Design review of an antibody Fv against a DUF1244 protein

A helix-borne methionine stands out at this site, offering a flexible, nonpolar surface among polar and charged neighbours. It belongs to the target, a DUF1244 domain-containing protein from the Erythrobacter/Porphyrobacter group. Every structure and every change in binding described here is computed, and none has been checked by experiment.

Target sequence: MNSNADPLGNLDDAQAAAAFRRLVRHLRHRHDAQNIELMGVAGFCRNCLADWIRDAGYPGDKETAREVIHGMPSAEWKATRQSPATEEQLARMAASVTKNAQE

Starting Fv: VH: QVQLKQSGAELMKPGASVKISCKATGYRLMYYPLEWVKQRPGHGLEWIGEIMDLFDETNYNEKFKGKATLTADTSSNTAYMQLSSLTSEDSAVYYCARLFFYTAGTRASTSAPFWGQGTSVTVSS VL: DIQLTQSPASLSASVGETVTITCRASGNLGNYVAWYQQKQGKSPQLLVYNANNLADGVPSRFSGSGSGTQYSLKINSLQPEDFGNYYCQHSYNRVLTFGGGTKLELK

Modelled complex:
Amino acid sequence: MNSNADPLGNLDDAQAAAAFRRLVRHLRHRHDAQNIELMGVAGFCRNCLADWIRDAGYPGDKETAREVIHGMPSAEWKATRQSPATEEQLARMAASVTKNAQE
Amino acid sequence: QVQLKQSGAELMKPGASVKISCKATGYRLMYYPLEWVKQRPGHGLEWIGEIMDLFDETNYNEKFKGKATLTADTSSNTAYMQLSSLTSEDSAVYYCARLFFYTAGTRASTSAPFWGQGTSVTVSS
Amino acid sequence: DIQLTQSPASLSASVGETVTITCRASGNLGNYVAWYQQKQGKSPQLLVYNANNLADGVPSRFSGSGSGTQYSLKINSLQPEDFGNYYCQHSYNRVLTFGGGTKLELK
Repeated sequence: MNSNADPLGNLDDAQAAAAFRRLVRHLRHRHDAQNIELMGVAGFCRNCLADWIRDAGYPGDKETAREVIHGMPSAEWKATRQSPATEEQLARMAASVTKNAQE
Repeated sequence: QVQLKQSGAELMKPGASVKISCKATGYRLMYYPLEWVKQRPGHGLEWIGEIMDLFDETNYNEKFKGKATLTADTSSNTAYMQLSSLTSEDSAVYYCARLFFYTAGTRASTSAPFWGQGTSVTVSS
Repeated sequence: DIQLTQSPASLSASVGETVTITCRASGNLGNYVAWYQQKQGKSPQLLVYNANNLADGVPSRFSGSGSGTQYSLKINSLQPEDFGNYYCQHSYNRVLTFGGGTKLELK
């Protein structure tokens, strides 16, 4: 049986890695898009990407992985880029996250 | 099926520290706030604080700042509460719970809360 | 922080009676009030959420009501299995508060 049915498999590892690094740098630039907002729209955020690189075998701990994604220590990102979540944003995230389990 | 399984009972000396674990199964811990609750014998329920690991946030009841420290390890899907400088007043059953209430003062959507079985901590007098 | 005053602290009632437990919030911060039942040696069990919504599997003899600063749990036609402790809980602005509890004893 051929495992190539999904076209995403047509990217080689170098192409996928370059695209991923571009995505991460773009998300750093677009820090106006809060993690809580990304959760509400798409069910993932920057901290999810940190978890995903650890799932893929990155050997660093949680704080080191978050630093890889943010480009700075996680405490600095929280202090300089993150705004407190609003009531509406939290409700959107709660609804969005239930859709992740429906895969 | 969501479950929260807590570590076993602890007998501690005054002045020591203890770390209680709460392992989640059936869901990813990082996506939900997790609450910690204290219950002393003959007393009611007392909220200690919450951890929102996805946003690198902890929020403590002022009474427990300096006493309790909440952490989580997403790779093991386990939350922890450390209690420091134990006294007899810390003798209690401690619960972790996913209450699914939005603690920023929002109107919570319908939720099905899940409670751990409780961890008894006894501090010798 | 919101304070939550629950009354009565204890009460005794007979099977078949109707009882009401009240919970007063120190301010009107929304109707995110829950009611829990706790049997001795067990974890709390949700009865009512958002002031008046009955949780799945809870008998219809339980009902919640209230708004603003006053909330109530009513138990119609008490059954022997209803004895135990009852707690209200309010949440606002990332802070949870529990009432002091009500011990319900059946005669």

Numbering is sequential along each chain, and binder residues are marked VH or VL. The methionine is target Met39, and at the start VH Tyr31 of CDR-H1 and VH Leu54 and Phe55 of CDR-H2 gather around it. Salt bridges join VH Arg28 to target Asp51, VH Asp53 to target Lys62 and Arg66, and VH Asp56 to target Arg66. CDR-H3 lies along target Glu87 to Ala94. Each trial is compared with the template, meaning the best design so far.

Trial 1 is VH Y31F, which is predicted to make the Fv bind better. The tyrosine rests against target Met39 and Val97; phenylalanine keeps both and adds target Cys48, while VL Arg94 picks up target Leu90. Shedding the hydroxyl probably lets the ring settle more easily on this largely nonpolar patch. The mutation joins the template.

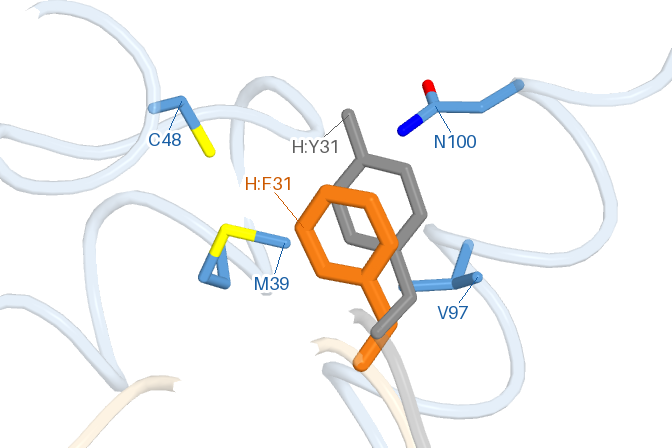
VH Y31F, with the old side chain in gray, the new one in orange, and target Met39, Cys48, Val97 and Asn100 in blue. In every panel, a dashed line is a polar contact in that particular model; the discussion ignores those that don't recur across predictions.

With VH F55N in trial 2, predicted affinity holds. The CDR-H2 phenylalanine lies against target Asn35, Ile36 and Met93 and has a backbone hydrogen bond with target Gln82. Asparagine gives up the packing but keeps the bond, which suggests that the ring is dispensable while the backbone stays seated. The template is unchanged.

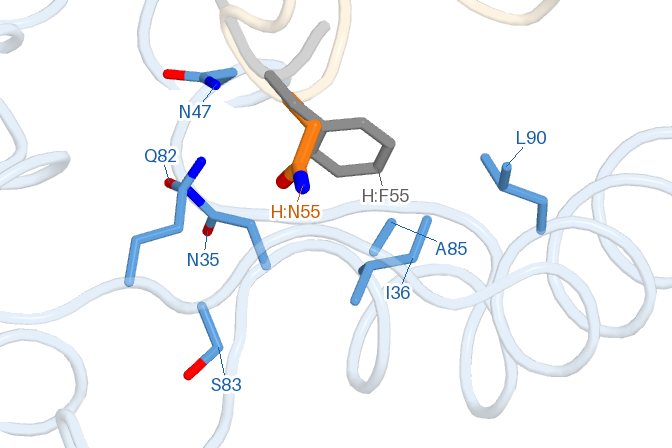
VH F55N beside target Asn35, Ile36 and Gln82.

In trial 3, the VH Y32F variant's affinity is estimated to be lower than the template's. Either ring at this CDR-H1 position touches target Val97. Elsewhere, VH Met30 gains target Asn47 and VL Arg94 loses target Leu90. The hydroxyl has no evident partner on the target, so the local contacts do not explain the decline. VH Tyr32 stays.

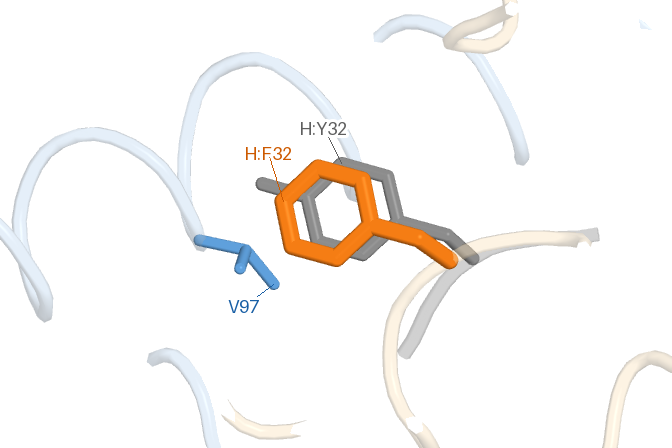
VH Y32F next to target Val97.

Trial 4, VH F55E, makes the Fv bind worse in the model. The ring's packing and the backbone bond to target Gln82 give way to a pose too uncertain to read. One plausible cost is bringing a carboxylate up to nonpolar target Ile36 and Met93. The mutation is dropped.

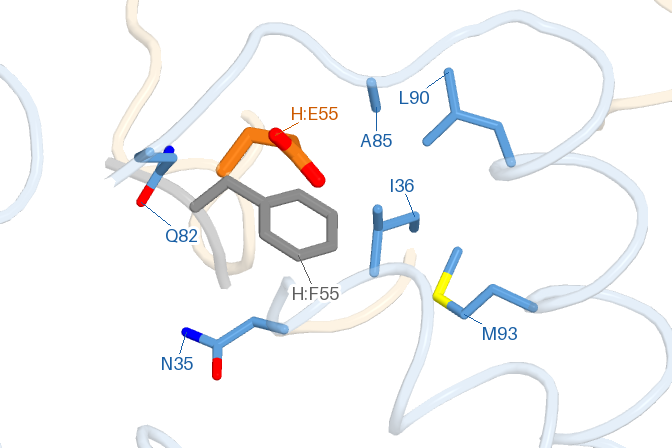
VH F55E with target Asn35, Ile36, Gln82 and Met93.

As a result of VH R28Y in trial 5, computed affinity falls sharply. The CDR-H1 arginine forms a salt bridge with target Asp51, whereas the tyrosine variant cannot be placed reliably. A neutral ring cannot replace that charge pairing, which is the likely source of the loss. The template keeps arginine.

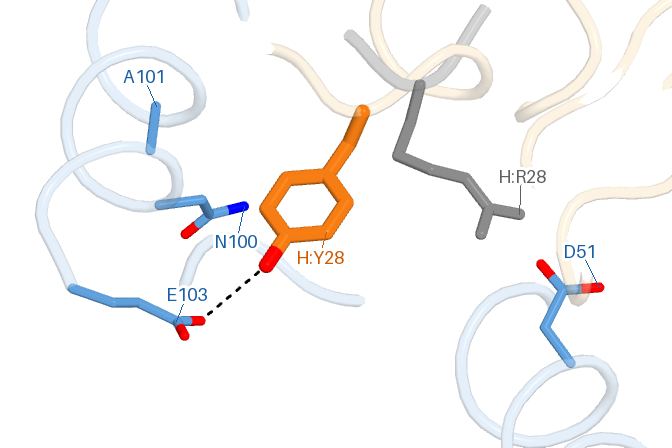
VH R28Y with target Asp51, Asn100, Ala101 and Glu103.

The affinity of the VH F55H variant, trial 6, is estimated to fall below the template's. Phenylalanine covers target Asn35, Ile36 and Met93, but no dependable arrangement emerges for histidine. A ring alone is apparently not enough, and since asparagine is tolerated, polarity alone is unlikely to be the cause. Shape or hydrogen-bond geometry may matter. Histidine is not adopted.

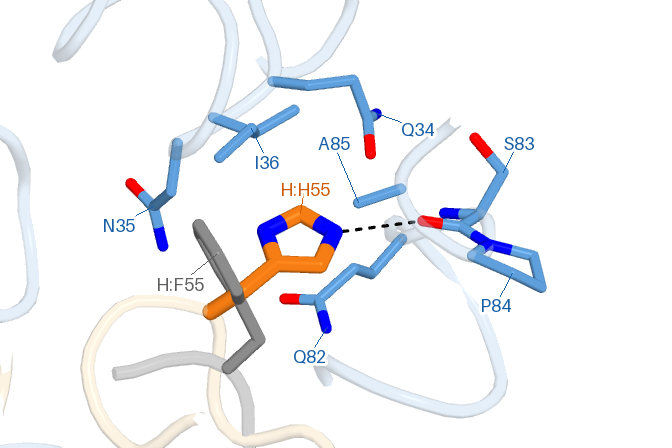
VH F55H among target Asn35, Ile36, Gln82 and Pro84.

In trial 7, VH Y32I is expected to weaken binding. Tyrosine reaches target Val97, while the shorter, branched isoleucine has no lasting contact with the target. Lost reach may contribute, but phenylalanine keeps that contact and also does worse, so the whole tyrosine may help shape CDR-H1. It remains in the template.

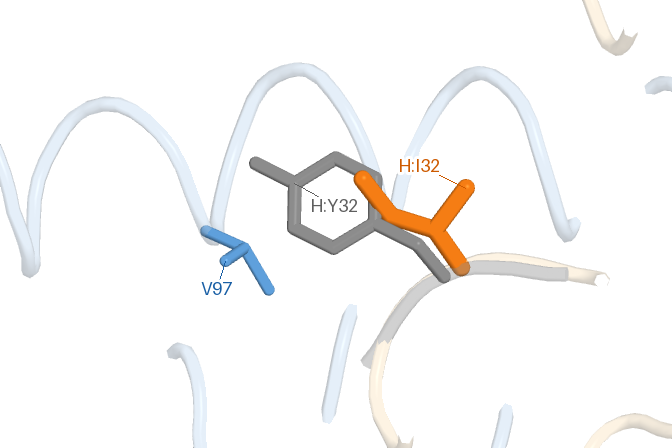
VH Y32I near target Val97.

With VH D53W in trial 8, predicted affinity drops steeply. This CDR-H2 aspartate pairs with target Lys62 and Arg66 and also has a backbone hydrogen bond with the latter. The tryptophan variant finds no trustworthy pose. It removes the charge facing a basic patch and adds considerable bulk, and either could be responsible. The aspartate is retained.

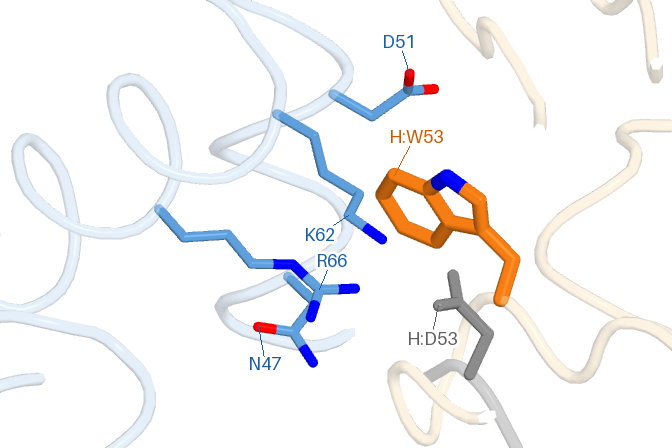
VH D53W with target Asn47, Asp51, Lys62 and Arg66.

Trial 9 gives the VH M52L variant an estimated affinity close to the template's. The CDR-H2 methionine leans on target Met93, whereas leucine only grazes target Leu90. That methionine pairing therefore seems to contribute little, at least when another nonpolar side chain fills the position. The template stays as it is.

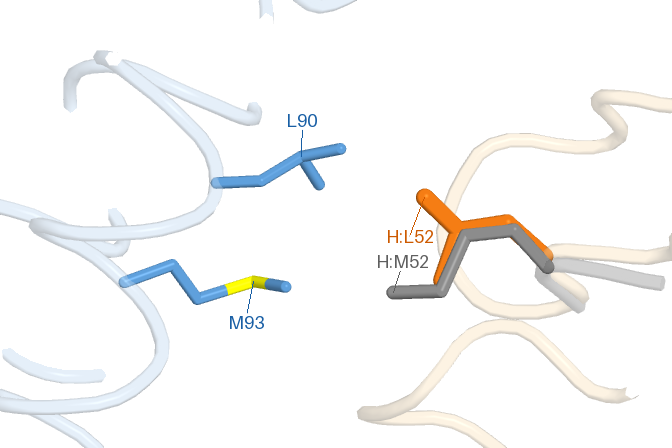
VH M52L beside target Leu90 and Met93.

In trial 10, VH F31E makes little difference to modelled binding. Glutamate gives up the ring's contacts with target Met39 and Cys48, keeps Val97, and both touches and hydrogen-bonds to target Asn100. The pose shifts as well. VH Arg28 gains a salt bridge with target Asp55, and VH Met30 meets target Asn47 and Cys48. In exchange, VH Met52 leaves target Met93, VH Leu54 leaves target Met39, and VH Asp53 loses its backbone bond with target Arg66. The gains appear to offset the losses in a different fit. The template keeps VH Phe31.

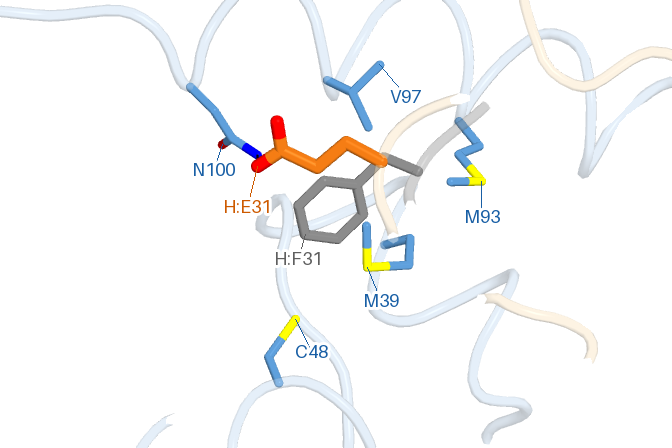
VH F31E with target Met39, Cys48, Val97 and Asn100.

As a result of VH D56L in trial 11, expected affinity decreases greatly. Although this CDR-H2 aspartate sits near the like charge of target Glu63, it makes a salt bridge with target Arg66, a hydrogen bond with Ser74 and a backbone bond with Lys78. With leucine, the complex has no well-defined pose. Losing the polar side-chain interactions probably outweighs any relief from repulsion, and the mutation is set aside.

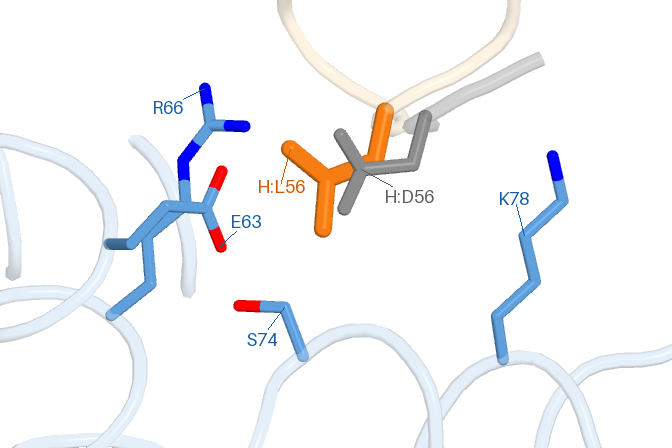
VH D56L among target Glu63, Arg66, Ser74 and Lys78.

For VH L54S, trial 12, affinity is estimated to be about level with the template's. Serine keeps the leucine's contact with target Met39 and its backbone bond with target Asn47, but loses target Cys45. Next door in CDR-H2, VH Phe55 trades target Asn35 for Ala85 and Leu90. The preserved bond and this repacking may compensate for the smaller side chain. Leucine stays in the template.

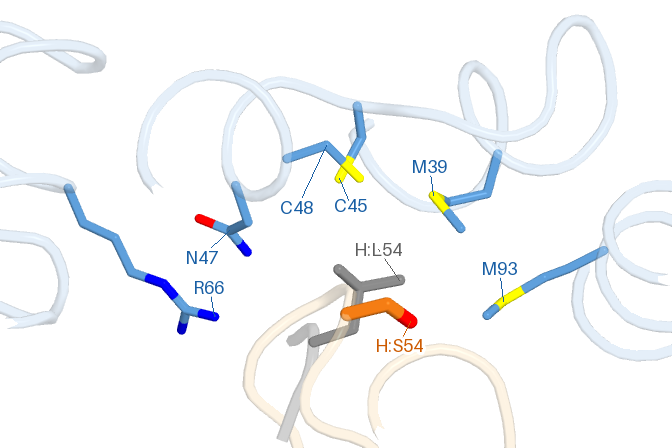
VH L54S with target Met39, Cys45 and Asn47.

Trial 13 is VH S111V in CDR-H3, and it is predicted to make the Fv bind better. Neither serine nor valine holds a steady contact with the target, and VH Asp53 loses both its salt bridge and its backbone bond with target Arg66. The contacts do not account for the gain, though valine might influence how the loop sits. The mutation is carried forward.

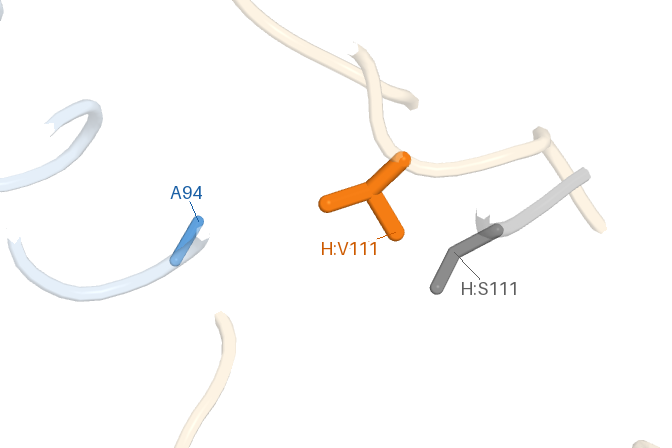
VH S111V shown with target Ala94.

With VH F55M in trial 14, computed affinity increases. In this template the phenylalanine touches target Asn35, Ile36, Met39 and Met93; methionine keeps Asn35 and Ile36, along with the backbone bond to target Gln82. Nearby, VH Leu54 gains packing against target Asn47 and Cys48, and VH Asp53 recovers its backbone bond with target Arg66. Contacts lapse between VH Met30 and target Asp51, VH Phe31 and target Cys48, and VL Arg94 and target Glu87. A flexible, uncharged side chain may let the rest of CDR-H2 seat more closely. The mutation enters the template.

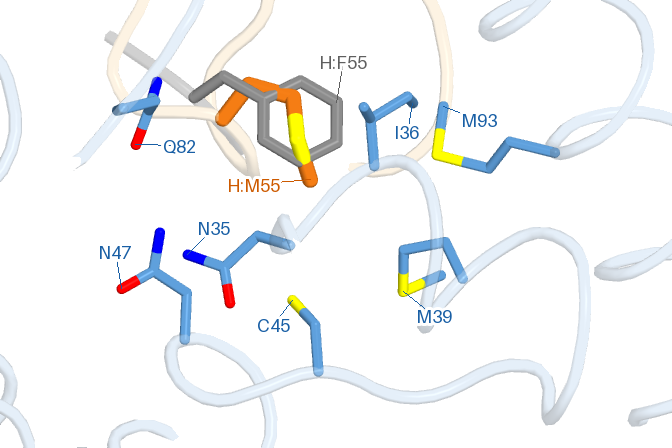
VH F55M with target Asn35, Ile36, Met39, Gln82 and Met93.

In trial 15, the VL Y32V variant's affinity is estimated to be near the template's. Neither side chain at this CDR-L1 position engages the target consistently, which fits the neutral result. VH Ala108 gains a contact with target Glu88, to no clear benefit. The mutation is not kept.

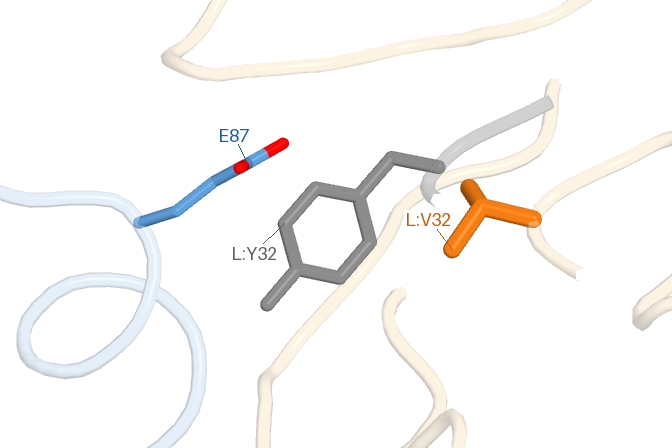
VL Y32V shown with target Glu87.

The best design overall is VH Y31F+F55M+S111V. It is predicted to bind far better than the starting Fv, and its interface is modelled with moderate confidence.

Final Fv: VH: QVQLKQSGAELMKPGASVKISCKATGYRLMFYPLEWVKQRPGHGLEWIGEIMDLMDETNYNEKFKGKATLTADTSSNTAYMQLSSLTSEDSAVYYCARLFFYTAGTRASTVAPFWGQGTSVTVSS VL: DIQLTQSPASLSASVGETVTITCRASGNLGNYVAWYQQKQGKSPQLLVYNANNLADGVPSRFSGSGSGTQYSLKINSLQPEDFGNYYCQHSYNRVLTFGGGTKLELK

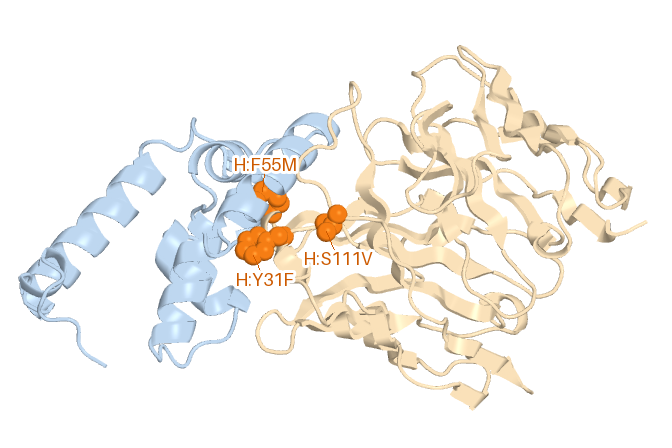
The whole final complex, with the target in pale blue, the Fv in pale orange and the side chains of VH Y31F+F55M+S111V as orange spheres.

The predictions favor a binder built around CDR-H2. In the final model, VH Asp53, Leu54, Met55 and Asp56 make backbone hydrogen bonds with target Arg66, Asn47, Gln82 and Lys78, respectively, and VH Asp53 pairs with target Lys62. VH Phe31 and Leu54 cover target Met39, while VL Ser91 and Arg94 engage the stretch from target Ala85 to Leu90. Methionine is the preferred side chain at VH 55, where asparagine matches phenylalanine and glutamate and histidine fall short. At VH 31, phenylalanine beats tyrosine, and glutamate does about as well as phenylalanine in a shifted pose. Valine is favored at VH 111 despite having no steady target contact. VH 52, VH 54 and VL 32 each tolerate the one replacement tried.

Above all, the predictions favor keeping the charges of VH Arg28, Asp53 and Asp56, and they also favor tyrosine at VH 32. Some of the starting contacts behind those preferences, including the salt bridges to target Asp51 and Arg66, are absent from the final model, so their precise role is uncertain. Even so, replacing any of those three charged residues with an aromatic or nonpolar side chain brings the largest predicted losses, and is the change most worth avoiding.